Client: The target is DNA primase from Legionellales: MRNKMNRFKKKFNRDSLPNPGQYFREQGLKLTGGGEWKSALCPFHADTNPSLRLRLDSGGFRCMSCGVHGGDVLAFHMQLYKIDFITAAKQLGAWEDRP

The starting nanobody, numbered sequentially along its chain, is: QVQLQESGGGLVQAGGSLRLSCAASGGNTIPPGMAWFRQAPGKAREFAAGIRAAGSITDYEDSVKGRFTISRDNAKNTMYLQMNSLKPEDTAVYYCAANARIRYEVRADPDEMDYWGKGTQVTVSS

Predicted complex (target, then binder):
């Protein structure tokens, strides 16, 4: 008797996430600063000073005012829009069907 | 190239309620800023309610505060306007509007919005 796995499980591919700098600029963030951590006005709270810190290599982020943080653009997208992992991965083009 | 489609308008008696929906399609990502505007007969289109991407930051035109609630379901790419305690002066065409990029200001003038729906009529009879 064949054991049929119901495994058309979609696969997250981190390498298919958009480039962090392009992603943040496409969202409309205005990035300032010359170091490894860029600054922007935080979109997660009513921010009047650039309190959001961003890394363009990883997409990591942290707001020094409201405390929101994450390690990549997927975490940013999930938290900004309050959507789950699979939905965010699909919207960012990082969710693959197995061949 | 975002397309916006309103629904839920109609005729209602004063004191009644309606819920408007705005479905967004055609873009690669969710519109970050969304808003409802309204245009009463013989008047300019004016801001009614706005909402940022996360849905927790909202603002309202003063005459609708406490009666209207804007919300969004980003998994369904849909925005809502719950309109309670409706008055005859709420009679207007209600328009869904959206921006392609993050806006930090929730309140907006019509010329600051990138995309518009075709509108839905709300008529409140006395």
């Amino acid at each position: 008797m064949r054991n049929k796995m119901n495994r058309f499980k979609k696969k997250f591919n981190r390498d298919s996430l958009p480039n962090p700098g392009q992603y943040f600029r496409e969202q409309g963030l205005k990035l300032t600063g010359g170091g490894e951590w860029k600054s922007a006005l935080c979109p997660f709270h009513a921010d009047t000073n650039p309190s959001l810190r961003l890394r363009l290599d990883s997409g990591g982020f942290r707001c020094m005012s409201c405390g929101v943080h994450g390690g990549d653009v997927l975490a940013f997208h999930m938290q900004l829009y309050k959507i789950d992992f699979i939905t965010a991965a699909k919207q960012l083009g990082a969710w693959e069907d197995r061949p | 190239q975002v397309q916006l489609q309103e629904s839920g308008g109609g005729l209602v008696q004063a004191g009644g309620s309606l819920r408007l929906s705005c479905a967004a399609s055609g873009g690669n990502t969710i519109p970050p800023g969304m808003a409802w505007f309204r245009q009463a007969p013989g008047k300019a289109r004016e801001f009614a309610a706005g909402i940022r991407a996360a849905g927790s930051i909202t603002d309202y035109e003063d005459s609708v505060k406490g009666r209207f609630t804007i919300s969004r379901d980003n998994a369904k790419n849909t925005m809502y306007l719950q309109m309670n305690s409706l008055k005859p002066e709420d009679t207007a065409v209600y328009y869904c509007a959206a921006n392609a990029r993050i806006r930090y200001e929730v309140r907006a003038d019509p010329d600051e919005m990138d995309y518009w729906g075709k509108g839905t009529q709300v008529t409140v009879s006395s």

Consultant: All the structures and binding effects discussed here are computed predictions, not measurements.

Client: The first step is Ile57Leu in the binder's CDR2. What happens?

Consultant: Ile57 only grazes the target's Phe44 and His45. The substitution reduces predicted binding, so isoleucine stays. Leucine actually rests more fully against His45, so the contacts don't explain the loss.

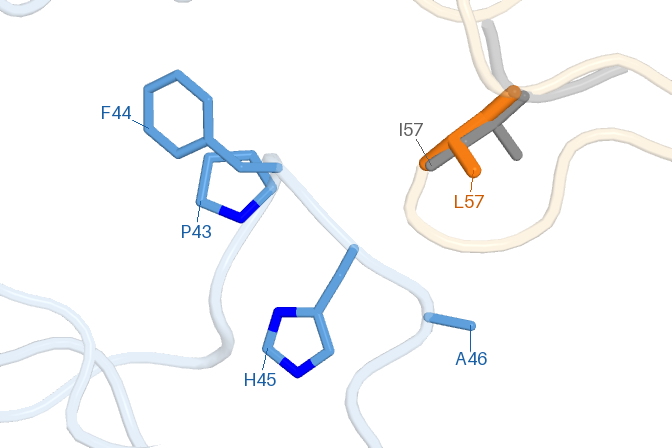
Ile57Leu, with the old side chain in gray, the new one in orange, and target residues Pro43, Phe44, His45 and Ala46 in blue. Throughout, dashed lines are the polar contacts of just the one model drawn; a bond that most other predictions lack is treated as absent in the text.

Client: What about Ala53Tyr, in the same loop?

Consultant: Ala53 sits against the target's Leu80 and Tyr81. With tyrosine, predicted binding is greatly reduced relative to the starting design. No reliable pose emerges, but a plausible reading is that a spot suited to a methyl group cannot hold an aromatic ring.

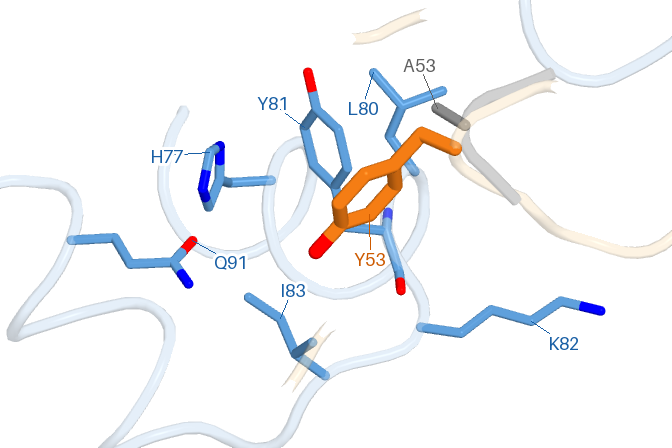
Ala53Tyr laid onto the earlier design's pose, near target residues His77, Leu80, Tyr81 and Lys82.

Client: How does Arg101Pro fare in CDR3?

Consultant: Arg101 lies along the target's Gln27 and Gly28. Predicted binding is reduced, and the variant's placement is uncertain. Proline may distort the backbone beside the binder's Ile102, which makes a main-chain hydrogen bond with Gln27.

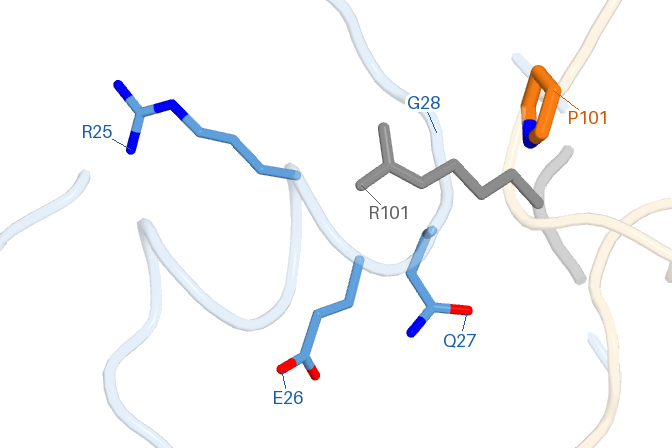
Arg101Pro beside target residues Arg25, Glu26, Gln27 and Gly28.

Client: And Arg101Ser/Tyr104Glu?

Consultant: Besides Arg101, this replaces CDR3's Tyr104, which leans on the target's Leu41 and Pro43 and hydrogen-bonds to the Leu41 backbone. The pair reduces predicted binding, leaving the start as the best design so far. Ser101 only skims the target from Arg25 to Gly28, Glu104 retains just the packing against Leu41, and the binder's Ile102 loses the target's Leu29. Thinner packing probably matters, though neither substitution can be blamed individually.

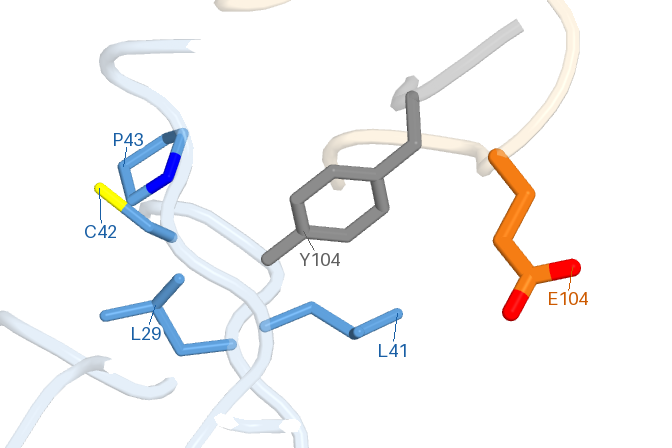
Tyr104Glu with target residues Leu29, Leu41, Cys42 and Pro43.

Client: What does Ser56Asp do in CDR2?

Consultant: Ser56 makes only glancing contact with the target's Lys82. Predicted binding is greatly improved, and this becomes the best design so far. Asp56 forms a salt bridge with Lys82, so the gain likely comes from giving that positive charge a negative partner.

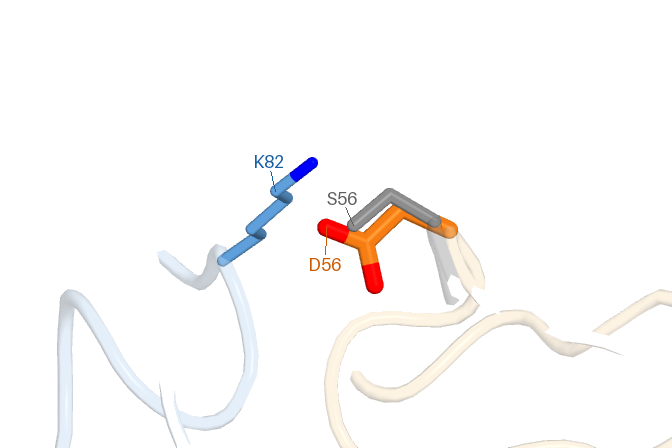
Ser56Asp beside the target's Lys82.

Client: With Asp56 carried forward, what about Asn28Thr in CDR1?

Consultant: Asn28 just brushes the target's Gln91. Predicted binding is essentially unchanged, and the substitution is not kept. Threonine touches Gln91 just as lightly, while the binder's Ile30 loses its packing there, suggesting that this edge of the interface tolerates some loosening.

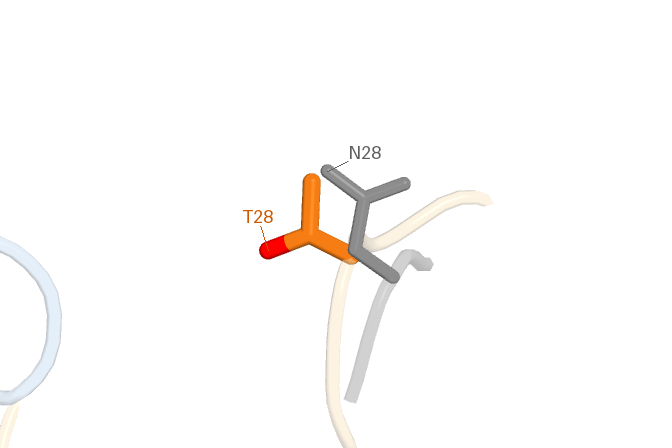
Asn28Thr, with no target residue near enough to be drawn.

Client: The next step is Pro31Phe/Ala54Gly. How does it compare?

Consultant: Pro31, in CDR1, grazes the target's Tyr81. Ala54, in CDR2, shares a backbone hydrogen bond with the target's Leu80 and rests against Lys82. Together the substitutions improve predicted binding, and both are carried forward. Phe31 still only grazes Tyr81. Gly54 keeps the hydrogen bond but gives up the Lys82 contact, and the binder's Ile30 loses its backbone hydrogen bond to Tyr81. These contacts don't account for the gain, and neither substitution can take the credit alone.

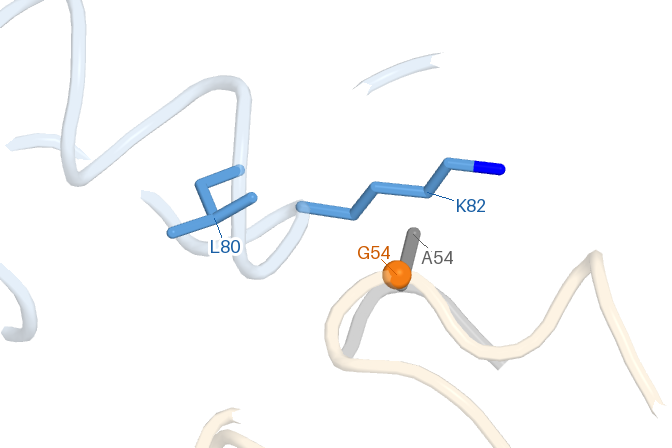
Ala54Gly with target residues Leu80 and Lys82.

Client: What about Arg101Phe/Tyr104Val on that design?

Consultant: Arg101 covers the target's Gln27 and Gly28, while Tyr104 engages Leu41 and Pro43. Predicted binding is reduced, so both original residues stay. Phe101 packs against Gly28 alone, and Val104 hardly reaches the target's Leu41 and Asp47. Valine lacks tyrosine's length and hydroxyl, which may contribute, but the two effects cannot be separated.

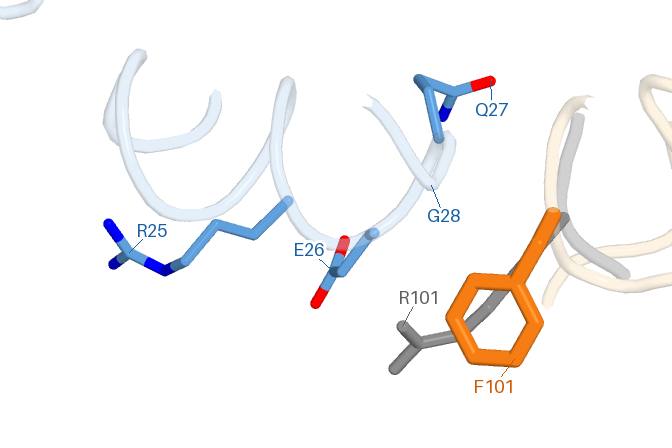
Arg101Phe near target residues Arg25, Glu26, Gln27 and Gly28.

Client: And Ile57Lys, back in CDR2?

Consultant: In the best design so far, Ile57 rests against the target's His45. Lysine reduces predicted binding and is dropped. It makes no lasting contact with the target. Since leucine also does worse despite touching His45, isoleucine's particular branched shape may matter here.

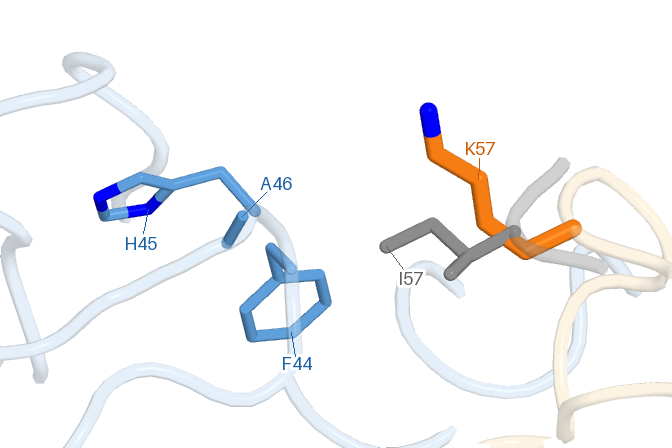
Ile57Lys with target residues Phe44, His45 and Ala46.

Client: What comes of Gly33Tyr in CDR1?

Consultant: Gly33 has no consistent contact with the target. Predicted binding is improved, and Tyr33 joins the best design so far. The tyrosine has no consistent target contact either, so the interface offers no direct explanation. It might support the binder's own loops, though that is conjecture.

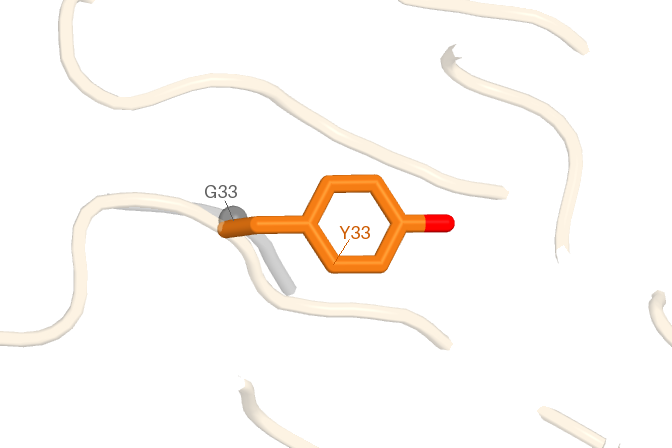
Gly33Tyr, with no target residue close enough to show.

Client: How about Ile102Tyr in CDR3?

Consultant: Ile102 nestles against the target's Gln27, Leu29 and Pro43, with a backbone-to-backbone hydrogen bond to Gln27. This step reduces predicted binding, so isoleucine remains. Tyr102 keeps that bond and touches Gly28 and Pro43, but no longer packs against Gln27 or Leu29. Its binder neighbours also suffer: Arg101 loses Gln27, and Tyr104 loses Pro43. The larger, flat ring seems to fit this nonpolar patch poorly and disturb the loop around it.

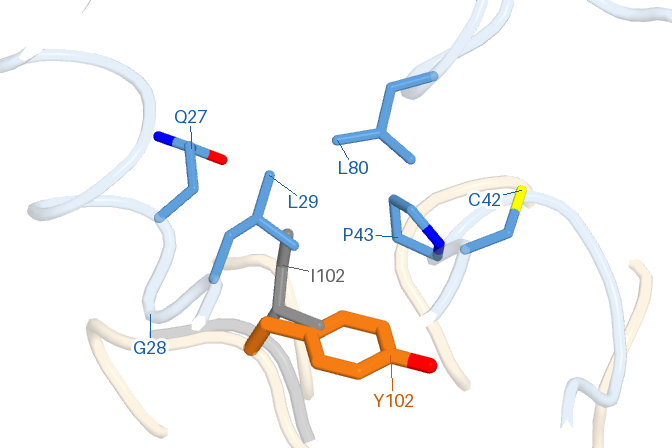
Ile102Tyr among target residues Gln27, Gly28, Leu29 and Pro43.

Client: What happens with Phe31Tyr/Gly54Tyr?

Consultant: Phe31 lightly touches the target's Tyr81, and Gly54 holds the backbone hydrogen bond with Leu80. Predicted binding is sharply reduced, and the pair is discarded. The binder adopts a different pose, in which Tyr31 has no stable contact and Tyr54 lies against the target's His77, Tyr81 and Gln91, without the Leu80 bond. The added bulk may be incompatible with the earlier arrangement.

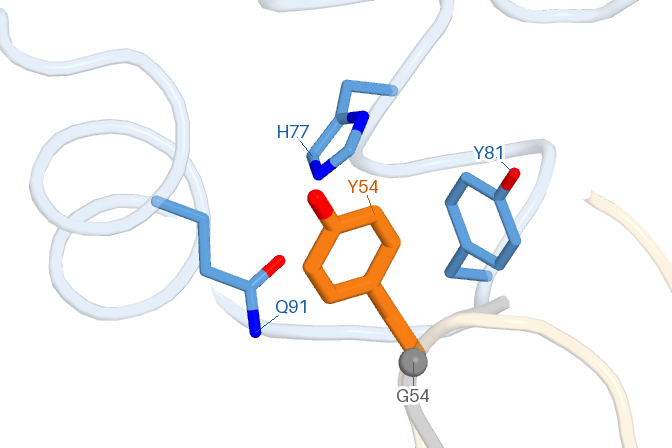
Gly54Tyr, with the earlier binder laid onto the variant's pose, near target residues His77, Tyr81 and Gln91.

Client: And Phe31Tyr by itself?

Consultant: Starting again from Phe31 and its faint contact with the target's Tyr81, predicted binding is about unchanged, so phenylalanine stays. Tyr31 makes the same faint contact. The extra hydroxyl appears harmless, which points to Gly54Tyr as the main cause of the previous step's loss.

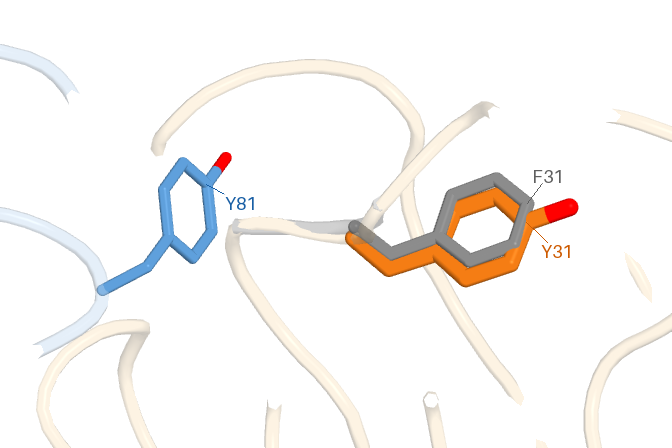
Phe31Tyr beside the target's Tyr81.

Client: What does Asn28Ser do?

Consultant: In the best design so far, Asn28 packs against the target's Gln91. Serine leaves predicted binding much the same and is not adopted. It only brushes Gln91, while the binder's framework residue Asn74 gains a backbone hydrogen bond to that glutamine. The changes may offset each other, or both may matter little.

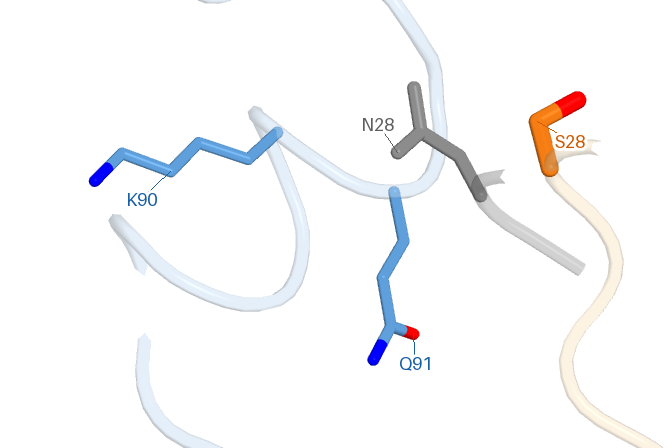
Asn28Ser near target residues Lys90 and Gln91.

Client: How does Asn28Tyr/Gly54Leu fare?

Consultant: Asn28 rests on the target's Gln91, and Gly54 bonds to the Leu80 backbone. Here predicted binding is greatly reduced, and neither substitution is kept. Tyr28 still contacts Gln91, whereas Leu54 presses against the target's Phe44 and Lys82 and loses the Leu80 bond. As with tyrosine, bulk at position 54 is the likely problem, although no variant isolates Asn28Tyr.

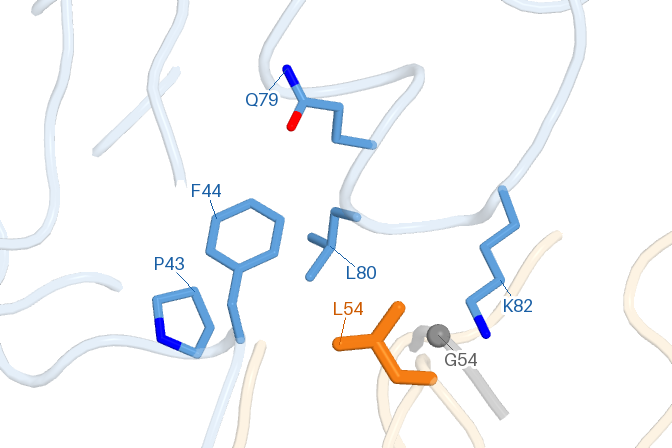
Gly54Leu with target residues Pro43, Phe44, Gln79, Leu80 and Lys82.

Client: What about Asp56Tyr?

Consultant: Asp56 makes the salt bridge to the target's Lys82. Replacing it strongly reduces predicted binding, so aspartate stays. Tyr56 lies against Lys82, and the binder's Asn74 gains a backbone hydrogen bond to Gln91, but apparently neither makes up for the charge pair. Both neutral residues seen here, serine and tyrosine, fall far short of aspartate.

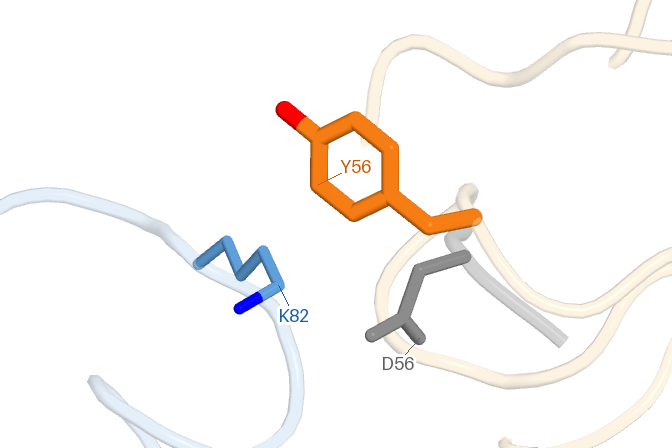
Asp56Tyr beside the target's Lys82.

Client: Which design is best overall?

Consultant: It is Pro31Phe/Gly33Tyr/Ala54Gly/Ser56Asp, with predicted binding greatly improved over the start and a confidently modelled interface. Its sequence is: QVQLQESGGGLVQAGGSLRLSCAASGGNTIFPYMAWFRQAPGKAREFAAGIRAGGDITDYEDSVKGRFTISRDNAKNTMYLQMNSLKPEDTAVYYCAANARIRYEVRADPDEMDYWGKGTQVTVSS

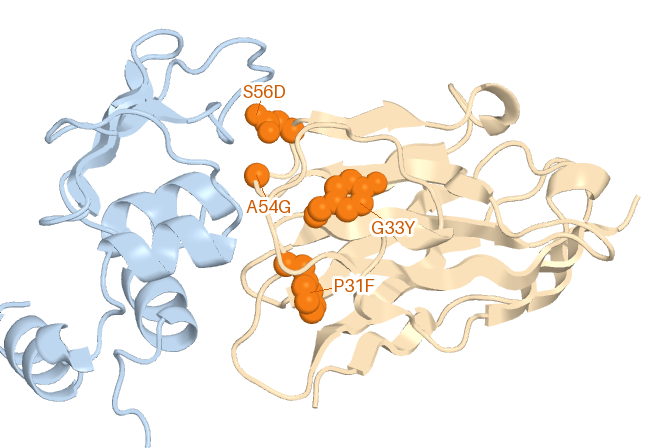
The whole final complex, with the target in pale blue, the binder in pale orange and the side chains that differ from the start as orange spheres.

Client: So what does this target want from a binder?

Consultant: Most clearly, the predictions favor a negative charge at binder position 56, where aspartate pairs with the target's Lys82. Nearby they favor small residues: Ala53 against Leu80 and Tyr81, and Gly54 bonded to the Leu80 backbone. Beside the target's His45, Ile57 is preferred to leucine or lysine.

In CDR3, they favor keeping Arg101's long side chain along Gln27 and Gly28, a branched, nonpolar Ile102 against Leu29 and Pro43, and Tyr104's ring and hydroxyl at Leu41, though the evidence for Tyr104 comes only from paired substitutions. The binder's Arg52 hydrogen-bonds to the target backbone at Pro43 and His45, Asn74 does so at Tyr81, and Ile30 contacts Tyr81 and Gln91, but no step varies these three.

In CDR1, Tyr33 is favored without any steady target contact, while positions 28 and 31 tolerate conservative changes. The predictions argue against bulky side chains at 53 or 54, proline at 101, tyrosine at 102 and removing the charge at 56.